Reading a nanobody interface one mutant at a time

Target, the DUF4936 domain-containing protein from Aquitalea (possibly one domain of it): MSCTVYVYFKIDPASGRQLLPALRQMQAALAVDGIRASLLRRADEAAAAPVQTWMEVYQGVEDVAQFRQQMQQALACFVGVEQMPPRHLECFQPLE
Starting nanobody, numbered sequentially from its first residue: QVQLQESGGGLVQAGGSLRLSCAASGRPLRYFDVGWFRQAPGKEREFVAAIFYNDGSTKYVDSVKGRFTISRDNSKNTVYLEMNSLKPEDTAVYYCGAIFQSLRGYIPPSSYTYWGQGTQVTVSS

This is the structural model for those sequences.
């Protein structure tokens, strides 16, 4: 059963600019075995807002429990766990 | 970014030995599954050996079992392929590949995200 995993967090723009290259590399590493990754910002927030909402999206996740573990390892490898604000994870399945 | 560089290839007589190195830069290889592949002229790239990120377990194609050994040195961020009892059939360009913790497979080259440029191994009769 394929799921989409959403991970969102709040981040200030300066920290976001600093972390963005590492976040992109983390997502590229996780985009294997049919998983597709993207990084979004909440559309109804100003780009210069003092706090922004960002969302990581991972489509085609077949084993969510294993993928959660892989995400934690990728965060440690590419970004550093202490560099990230609290992240919130939600998983969804297709209604079809 | 993970960058991989193979070294250690060369010309060797049948029965000889070589040690290939796959040195990584950018990220610690201990987080990745690493595989060795080879490609002879006119053939597709084929799996040789893999070492897994989680427990360091290894897999080999049957034709190299007992002759080749894959290992990892995390302090040097390097994966090795020790090749003993080399045969002319082992002649190929050897590539190392890496993937971040594959869920599905280690044999198809299409499973791997990062590749080195390759090192030539030539085994003369």
């Amino acid at each position: 059963m394929s799921c989409t995993v959403y991970v969102y967090f709040k981040i200030d723009p300066a920290s976001g600019r600093q972390l963005l290259p590492a976040l992109r590399q983390m997502q590229a590493a996780l985009a294997v075995d049919g998983i597709r990754a993207s990084l979004l910002r909440r559309a109804d927030e100003a780009a210069a807002a003092p706090v922004q909402t960002w969302m990581e999206v991972y489509q085609g996740v077949e084993d969510v429990a294993q993928f959660r573990q892989q995400m934690q390892q990728a965060l440690a490898c590419f970004v550093g766990v202490e560099q990230m604000p609290p992240r919130h994870l939600e998983c969804f399945q297709p209604l079809e | 970014q993970v960058q991989l560089q193979e070294s250690g290839g060369g010309l060797v007589q049948a029965g000889g030995s070589l040690r290939l190195s796959c040195a990584a830069s950018g990220r610690p290889l201990r987080y990745f599954d690493v595989g060795w592949f080879r490609q002879a002229p006119g053939k597709e790239r084929e799996f040789v050996a893999a070492i897994f990120y989680n427990d360091g377990s290894t897999k080999y194609v049957d034709s190299v079992k007992g002759r080749f050994t894959i290992s990892r040195d995390n302090s040097k961020n390097t994966v090795y392929l020790e090749m003993n009892s080399l045969k002319p059939e082992d002649t190929a360009v050897y590539y190392c590949g890496a993937i971040f913790q594959s869920l599905r497979g280690y044999i198809p080259p299409s499973s791997y995200t990062y590749w080195g440029q390759g090192t030539q191994v030539t085994v003369s009769s």
Everything that follows, structures and outcomes alike, is computed: the verdicts come from a model's own score for the interface, and nothing here has been measured in a laboratory.

Q: The starting nanobody is the first incumbent, the design each new mutant must beat. What happens when it takes Y31L in CDR1 together with S102T and Y114H in CDR3?

A: The trio is predicted to be strongly harmful, so the incumbent stays. In the incumbent, Y31 lies against Q73 and C77 on a target helix, S102 hydrogen-bonds to the target's D33 in a loop, and Y114 only grazes A29. With the mutations in place, the model no longer settles on a way for the two proteins to dock, so the new side chains have no contacts worth reading. Leucine lacks the ring and hydroxyl of tyrosine, which may matter at 31, but three mutations arrive together and none can be singled out.

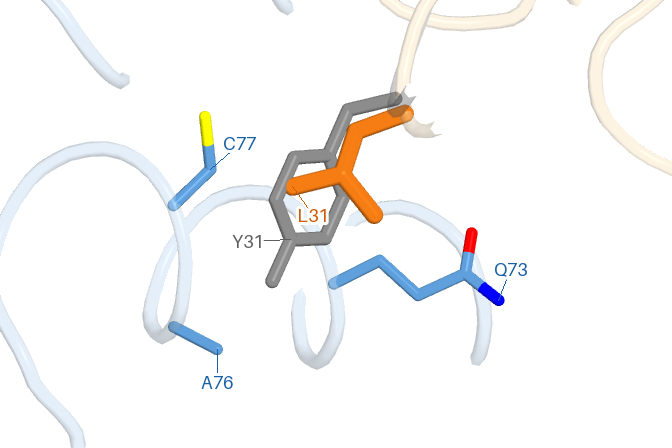
Close-up of Y31L, with the target's Q73, A76 and C77 drawn, the old side chain in gray, the new one in orange and the target's residues in blue. Throughout, dashed lines are the polar contacts of just the one model drawn; some don't hold up in repeat predictions, and the text doesn't count them.

Q: Three CDR3 positions change next: I99L, F100D and R104Y. How does the incumbent's interface take it?

A: This mutant is predicted to be strongly harmful, and it is set aside. F100 is the incumbent's broadest contact, resting on the target's A29, L30, Q70, Q73, A74 and F78. I99 packs on V32. R104 pairs with E62 through its charge, packs on D33, and hydrogen-bonds to D33 through both its backbone and its side chain. None of this survives as a dependable pose. A likely reason is that F100D puts a negative charge among mostly hydrophobic neighbors, though R104Y also removes a positive charge close to two acids.

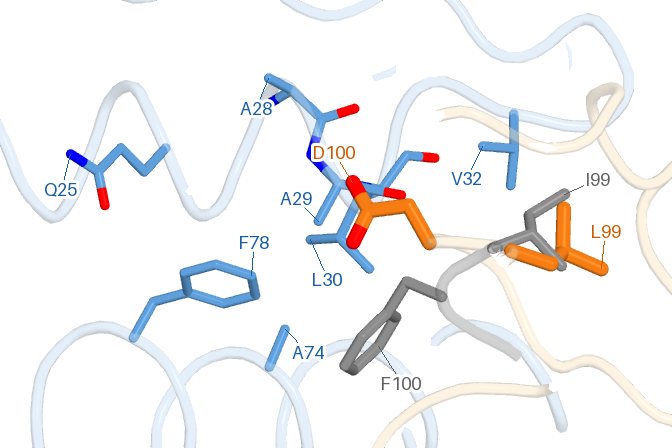
Close-up of F100D and I99L, laid onto the earlier design's pose, with the target's Q25, A28, A29, L30, V32, A74 and F78 drawn.

Q: Could gentler swaps pass? Consider P28I in CDR1 with F100L and S102N in CDR3.

A: Together they are predicted to be strongly harmful, and the incumbent is unchanged. P28 merely brushes the target's C77, while F100 fills its wide helix contact and S102 holds its hydrogen bond to D33. The mutant has no docking the model trusts. L100 is still hydrophobic but is smaller and not aromatic, so it may cover less of that surface; N102 stays polar but is bulkier than serine. The grouping leaves the blame shared.

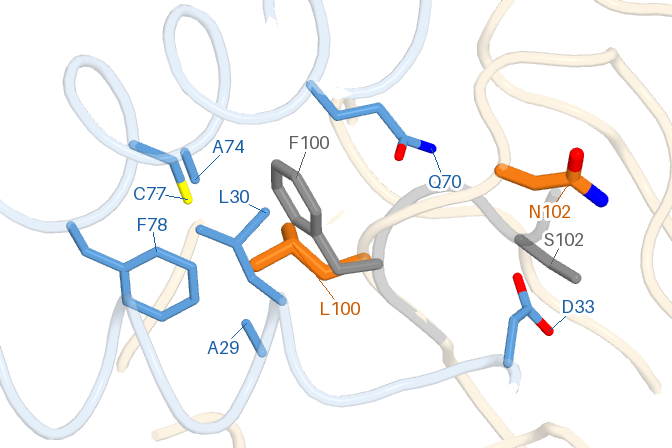
Close-up of F100L and S102N, laid onto the earlier design's pose, with the target's A29, L30, D33, Q70, A74, C77 and F78 drawn.

Q: Now a single mutation, L103R in CDR3. What does an arginine do where a leucine sat?

A: It is predicted to be helpful, and because it stands alone, the gain belongs to it. L103 packs on the target's Q66 and uses its backbone to hydrogen-bond to D33. R103 keeps that backbone bond and adds side-chain hydrogen bonds to Q70 and to the backbone of L30 and V32, while packing on D33, I35 and Q70. S102 loses its own bond to D33 in exchange. The probable reason is that a long, positively charged side chain suits a polar stretch beside an acid better than leucine does. The mutant becomes the incumbent, now carrying R103.

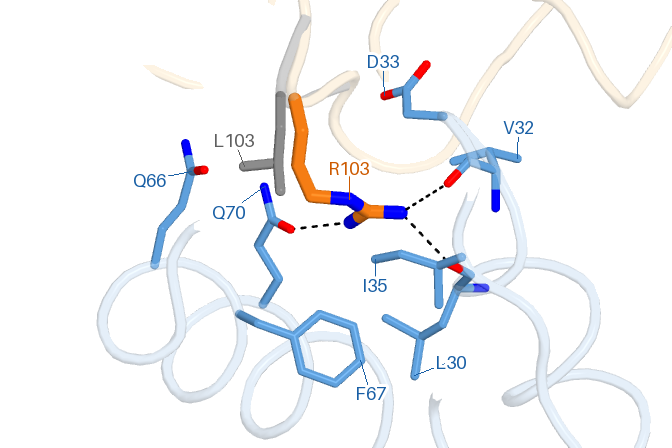
Close-up of L103R, with the target's L30, V32, D33, I35, Q66, F67 and Q70 drawn.

Q: With R103 in place, what do Y31H, R103Y and R104K do as a set?

A: They are predicted to be strongly harmful, so R103 and its neighbors stay. The incumbent has Y31 against the target's Q73 and C77, R103 bonded across L30, V32, D33 and Q70, and R104 packed on D33 with a side-chain hydrogen bond to that residue's backbone. The mutant gives no reliable pose. Y103 has no positive charge to offer near D33, which may hurt, whereas K104 keeps its charge. The set cannot show which mutation does the damage.

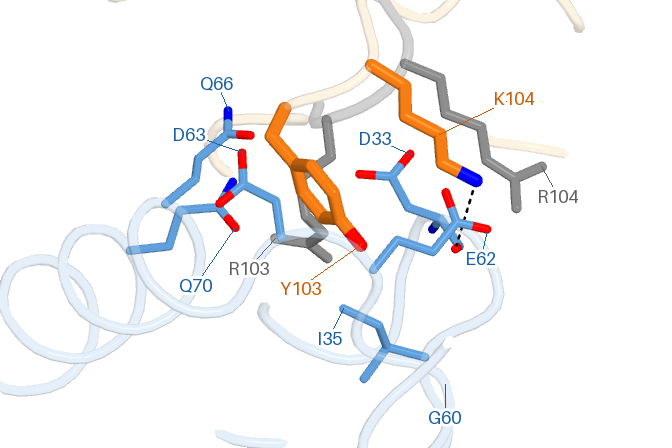
Close-up of R103Y and R104K, with the target's D33, I35, G60, E62, D63, Q66 and Q70 drawn.

Q: What if position 103 returns to leucine, as R103L, alongside Y31L and Y114L?

A: This mutant is predicted to be strongly harmful, and the incumbent holds. R103L gives up the arginine's hydrogen bonds to the target, Y31L gives up a tyrosine resting on Q73 and C77, and Y114L changes a residue that only skims A29 and F78. Again no trustworthy docking emerges. L103 did sit in the starting design, which had a confident interface, so that reversal alone probably does not explain so large a fall. L31 or L114, or the combination, is a fair suspect.

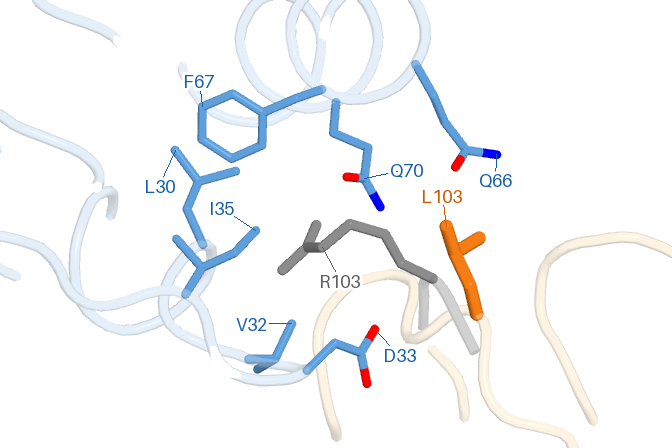
Close-up of R103L, with the target's L30, V32, D33, I35, Q66, F67 and Q70 drawn.

Q: Three CDR1 mutations come together: R27P, Y31K and the binder's own D33N. Does the loop tolerate them?

A: Better than that: the set is predicted to be helpful and becomes the new incumbent. R27 hydrogen-bonds to the target's Q25 and to the backbone of F78 while packing on C77 and F78; P27 keeps only the packing on F78. K31 still lies on C77 and gains a hydrogen bond to Q73. The binder's residue 33 has no steady target contact before or after. Elsewhere S102 regains its bond to the target's D33, while R103 loses its bond to V32 and its packing on I35, and F32 loses C77. With contacts both won and lost, the tally does not clearly explain the gain, and no single mutation can claim it.

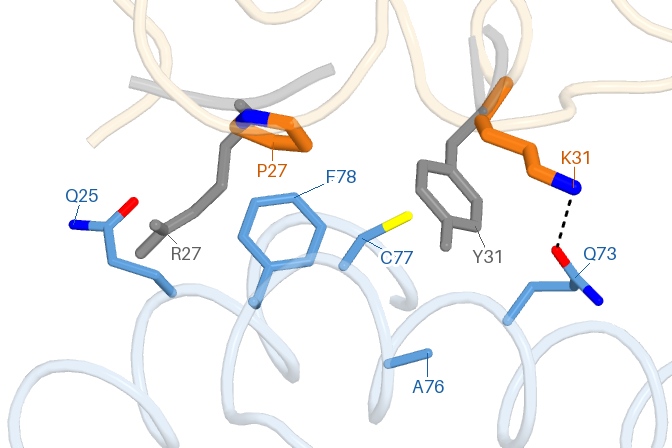
Close-up of R27P and Y31K, with the target's Q25, Q73, A76, C77 and F78 drawn.

Q: Another lone mutation: R104W in CDR3. Can a large aromatic ring stand in for arginine?

A: No, it is predicted to be strongly harmful, and here a single mutation bears the whole effect. R104 packs on the target's D33 and hydrogen-bonds to its backbone. With W104 the model finds no convincing pose. The simplest inference is charge: tryptophan is bulky and neutral, so it cannot offer the positive charge that suits an acidic loop. The incumbent keeps R104.

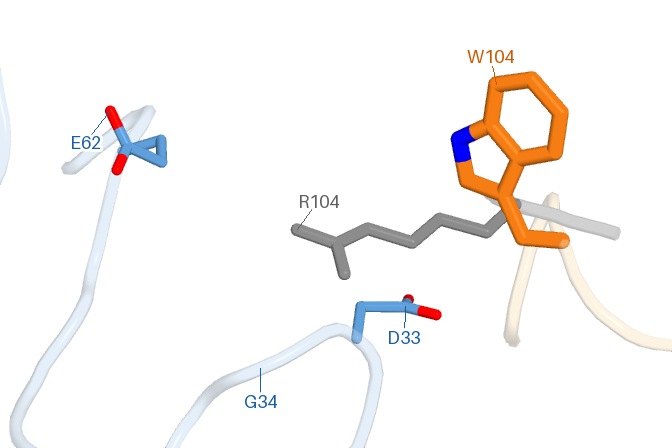
Close-up of R104W, with the target's D33, G34 and E62 drawn.

Q: Suppose P27 reverts to arginine, P27R, while F32L and F100S trim two aromatic residues. What follows?

A: This mutant is predicted to be strongly harmful and is not carried forward. In the incumbent P27 packs on the target's F78, F32 barely reaches that same residue, and F100 covers A29, L30, Q70, Q73, A74 and F78. The confident docking is gone. R27 served in earlier incumbents, so it is an unlikely sole culprit. S100 is small and polar and probably leaves the hydrophobic helix surface uncovered, though F32L cannot be cleared.

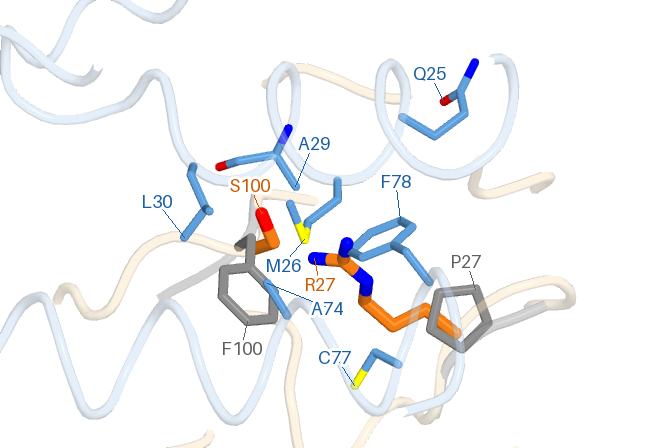
Close-up of F100S and P27R, laid onto the earlier design's pose, with the target's Q25, M26, A29, L30, A74, C77 and F78 drawn.

Q: If arginine helps at 103, might it do as well one place earlier? Try S102R with R103T and P28Y.

A: The combination is predicted to be strongly harmful, leaving the incumbent as it is. S102 hydrogen-bonds to the target's D33. R103 bonds to D33 through its backbone and packs on Q66, and P28 only just meets C77. The mutant has no pose to rely on. Charge near D33 is not lost overall, since R102 brings what T103 gives up, so size may be the trouble: a small serine becomes a long arginine. That remains a guess with three mutations in play.

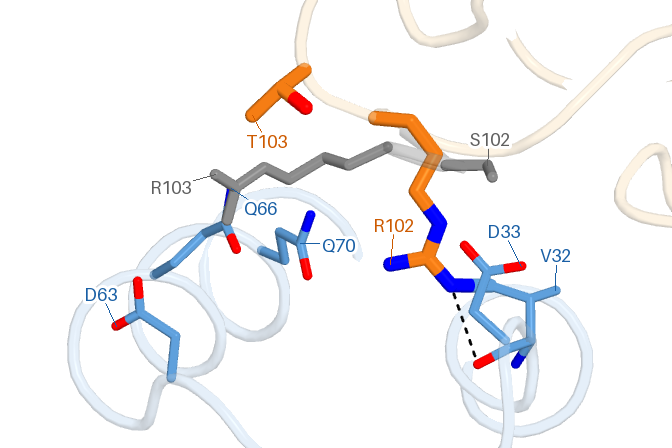
Close-up of S102R and R103T, with the target's V32, D33, D63, Q66 and Q70 drawn.

Q: What of F100I and Q101I in CDR3, joined by F32Y in CDR1?

A: They are predicted to be strongly harmful, and the incumbent survives. F100 again gives up its broad helix contact, F32 its faint touch on the target's F78, and Q101 a hydrogen bond to Q70. That last bond comes from the binder's backbone, so changing the side chain need not abolish it directly. I100 is hydrophobic yet lacks an aromatic ring, which may be why it does not replace phenylalanine. The model offers no firm pose to test the idea.

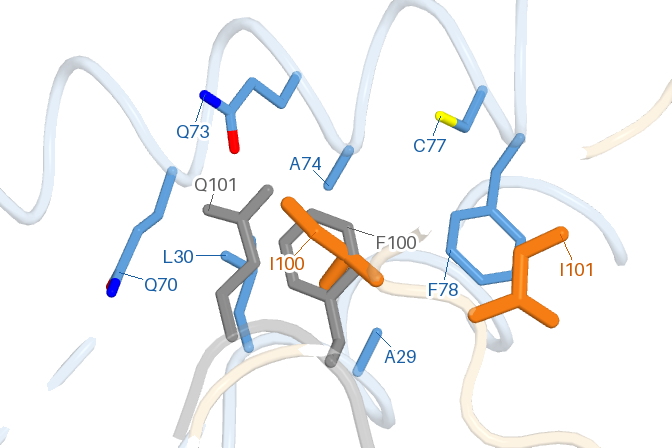
Close-up of F100I and Q101I, with the target's A29, L30, Q70, Q73, A74, C77 and F78 drawn.

Q: Would a longer, flexible side chain do at position 100? The mutant carries F100M, S102V and R104N.

A: It is predicted to be strongly harmful, so all three original residues remain. F100 provides the wide hydrophobic contact, S102 the hydrogen bond to the target's D33, and R104 the packing on D33 and the bond to its backbone. No dependable docking is left. M100 is hydrophobic but not aromatic, V102 cannot hydrogen-bond through its side chain, and N104 has no charge. Any of these could contribute, and nothing here separates them.

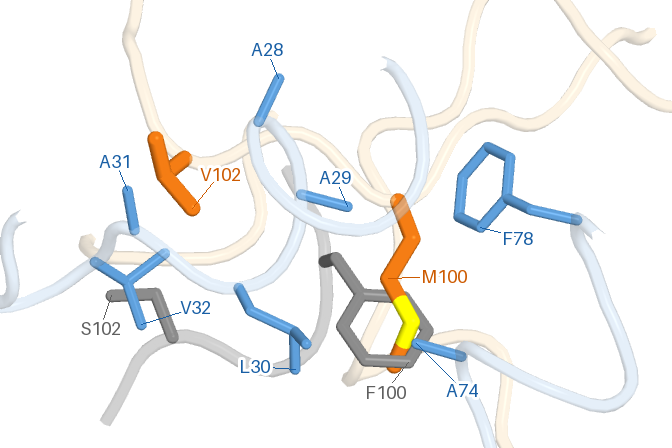
Close-up of F100M and S102V, with the target's A28, A29, L30, A31, V32, A74 and F78 drawn.

Q: Now lighter changes along CDR3: I99V, I107R and T113N. Do they matter?

A: They are predicted to be helpful, and the mutant becomes the incumbent. V99 packs on the target's V32 just as I99 does. Residue 107 has no steady target contact as isoleucine or as arginine. N113 gains a faint touch on A28, A31 and V32 where T113 has none. These contacts are too slight to account plainly for the gain, and the three mutations share the credit.

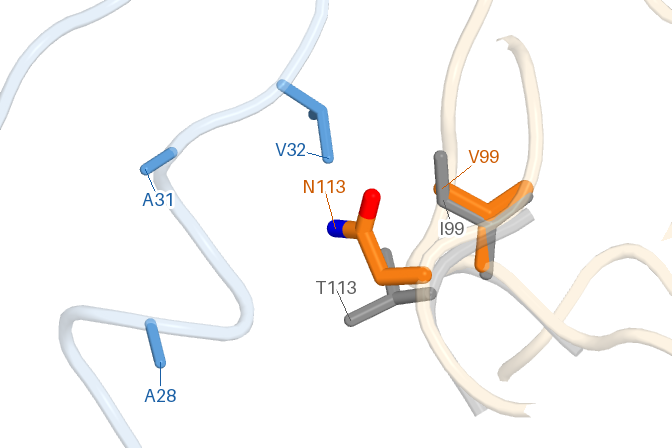
Close-up of I99V and T113N, with the target's A28, A31 and V32 drawn.

Q: How does the new incumbent respond to P28L, Q101E and R103Y?

A: The set is predicted to be strongly harmful, and the incumbent stands. P28 now packs on the target's C77, Q101 hydrogen-bonds to Q70 through its backbone, and R103 bonds to D33 through its backbone while packing on Q66. The mutant shows no reliable arrangement. Both CDR3 mutations make the loop less positive beside acidic D33 and D63, which is a plausible cause, but P28L is in the mix too.

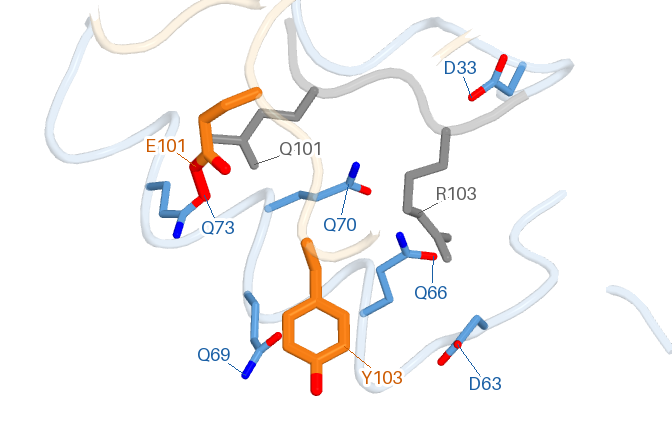
Close-up of Q101E and R103Y, with the target's D33, D63, Q66, Q69, Q70 and Q73 drawn.

Q: Tryptophan fails at 104. What about a lysine, with R104K as the only mutation?

A: It is predicted to be harmless, about level with the incumbent, which keeps its arginine. R104 packs on the target's D33, hydrogen-bonds to its backbone and forms a salt bridge with E62. K104 keeps the packing and the salt bridge and loses only the hydrogen bond. Positive charge therefore seems to count for more here than that one bond. It also suggests that K104 is not the main problem in the earlier mutant that combined it with H31 and Y103.

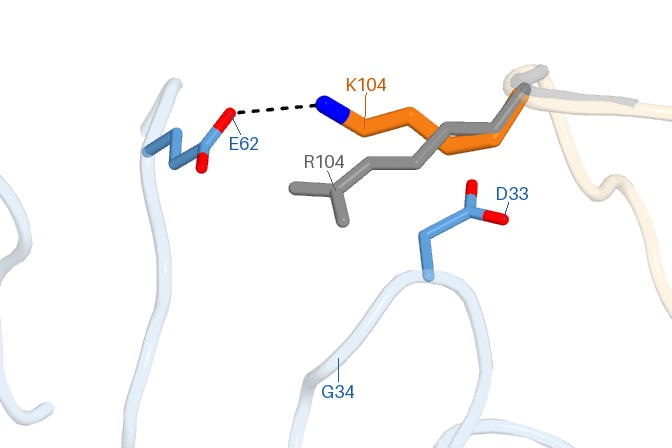
Close-up of R104K, with the target's D33, G34 and E62 drawn.

Q: Can position 31 reverse its charge? K31E is made alone.

A: This too is predicted to be harmless, with no real difference from the incumbent, which remains. K31 hydrogen-bonds to the target's Q73 and packs on C77; E31 keeps only the packing, while Q101 picks up packing on Q70. The charge at 31 and its bond to Q73 thus appear to carry little weight.

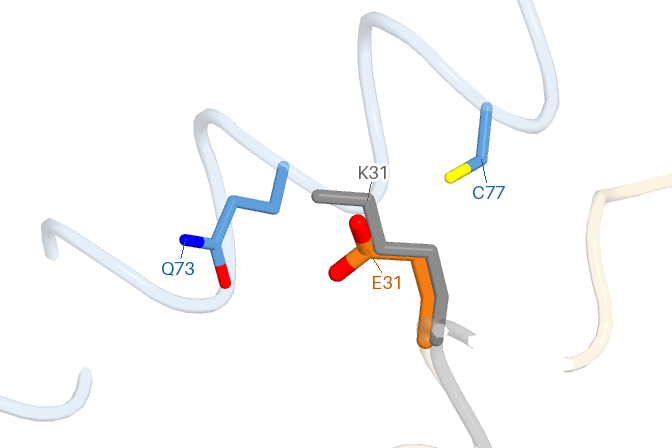
Close-up of K31E, with the target's Q73 and C77 drawn.

Q: Last, P27V, S102M and N113T. Where does this leave the interface?

A: The mutant is predicted to be harmful, plainly though less drastically than many before it, and the incumbent keeps its place. The pose can still be read. V27 packs on the target's F78 but drops C77, T113 touches V32 but no longer A28 or A31, and M102 trades the hydrogen bond to D33 for packing on D33 and V32. Methionine's nonpolar bulk is probably a poor exchange beside an acid, yet that bond was also absent from one earlier incumbent, so it is not the whole story.

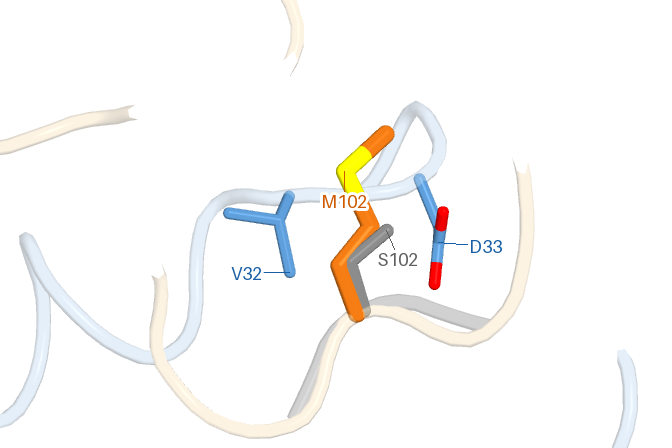
Close-up of S102M, with the target's V32 and D33 drawn.

The best design is therefore the mutant that added I99V, I107R and T113N to L103R, R27P, Y31K and D33N. It is predicted to be far better than the starting nanobody.
Final design: QVQLQESGGGLVQAGGSLRLSCAASGPPLRKFNVGWFRQAPGKEREFVAAIFYNDGSTKYVDSVKGRFTISRDNSKNTVYLEMNSLKPEDTAVYYCGAVFQSRRGYRPPSSYNYWGQGTQVTVSS

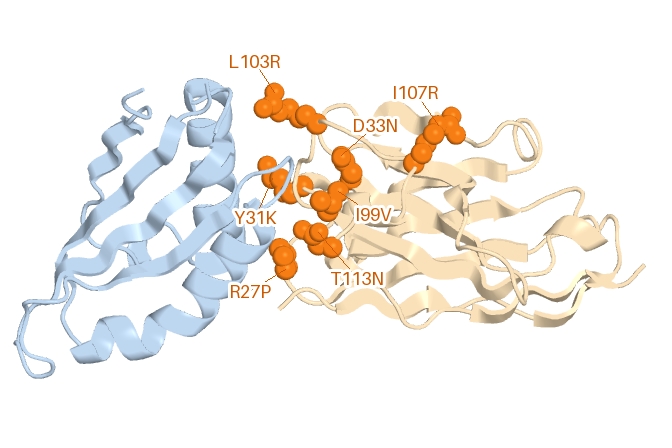
The whole final complex, with the target in pale blue, the binder in pale orange, and the side chains that differ from the start as orange spheres.

What does this target want from a binder? The predictions favor a large aromatic residue at 100, set against the helix residues A29, L30, Q73, A74 and F78. Aspartate, leucine, serine, isoleucine and methionine all appear there in failing mutants, though never alone.

Beside the acidic loops, they favor positive charge at 104: arginine and lysine serve about equally, and tryptophan alone is enough to undo the pose. At 103, arginine beats leucine in a direct comparison, while tyrosine and threonine occur only in failing groups. At 102, small, polar serine is the safest choice; every replacement tried sits in a harmful set, so the evidence is consistent but not isolated.

Around the target's C77 and F78, CDR1 gives a supporting contact. Proline at 27 and 28 and phenylalanine at 32 belong to the best design, but their individual worth is untested. Position 31 accepts lysine or glutamate, while leucine and histidine there appear only in failing groups. Position 99 takes isoleucine or valine against V32, and Q101 contributes mainly through its backbone.

The advice, then, is to keep the aromatic anchor at 100 and the positive charge at 104, to prefer arginine at 103, and to avoid putting bulk at 102 or acid at 100. Single mutations would be the best way to settle what the grouped ones leave open.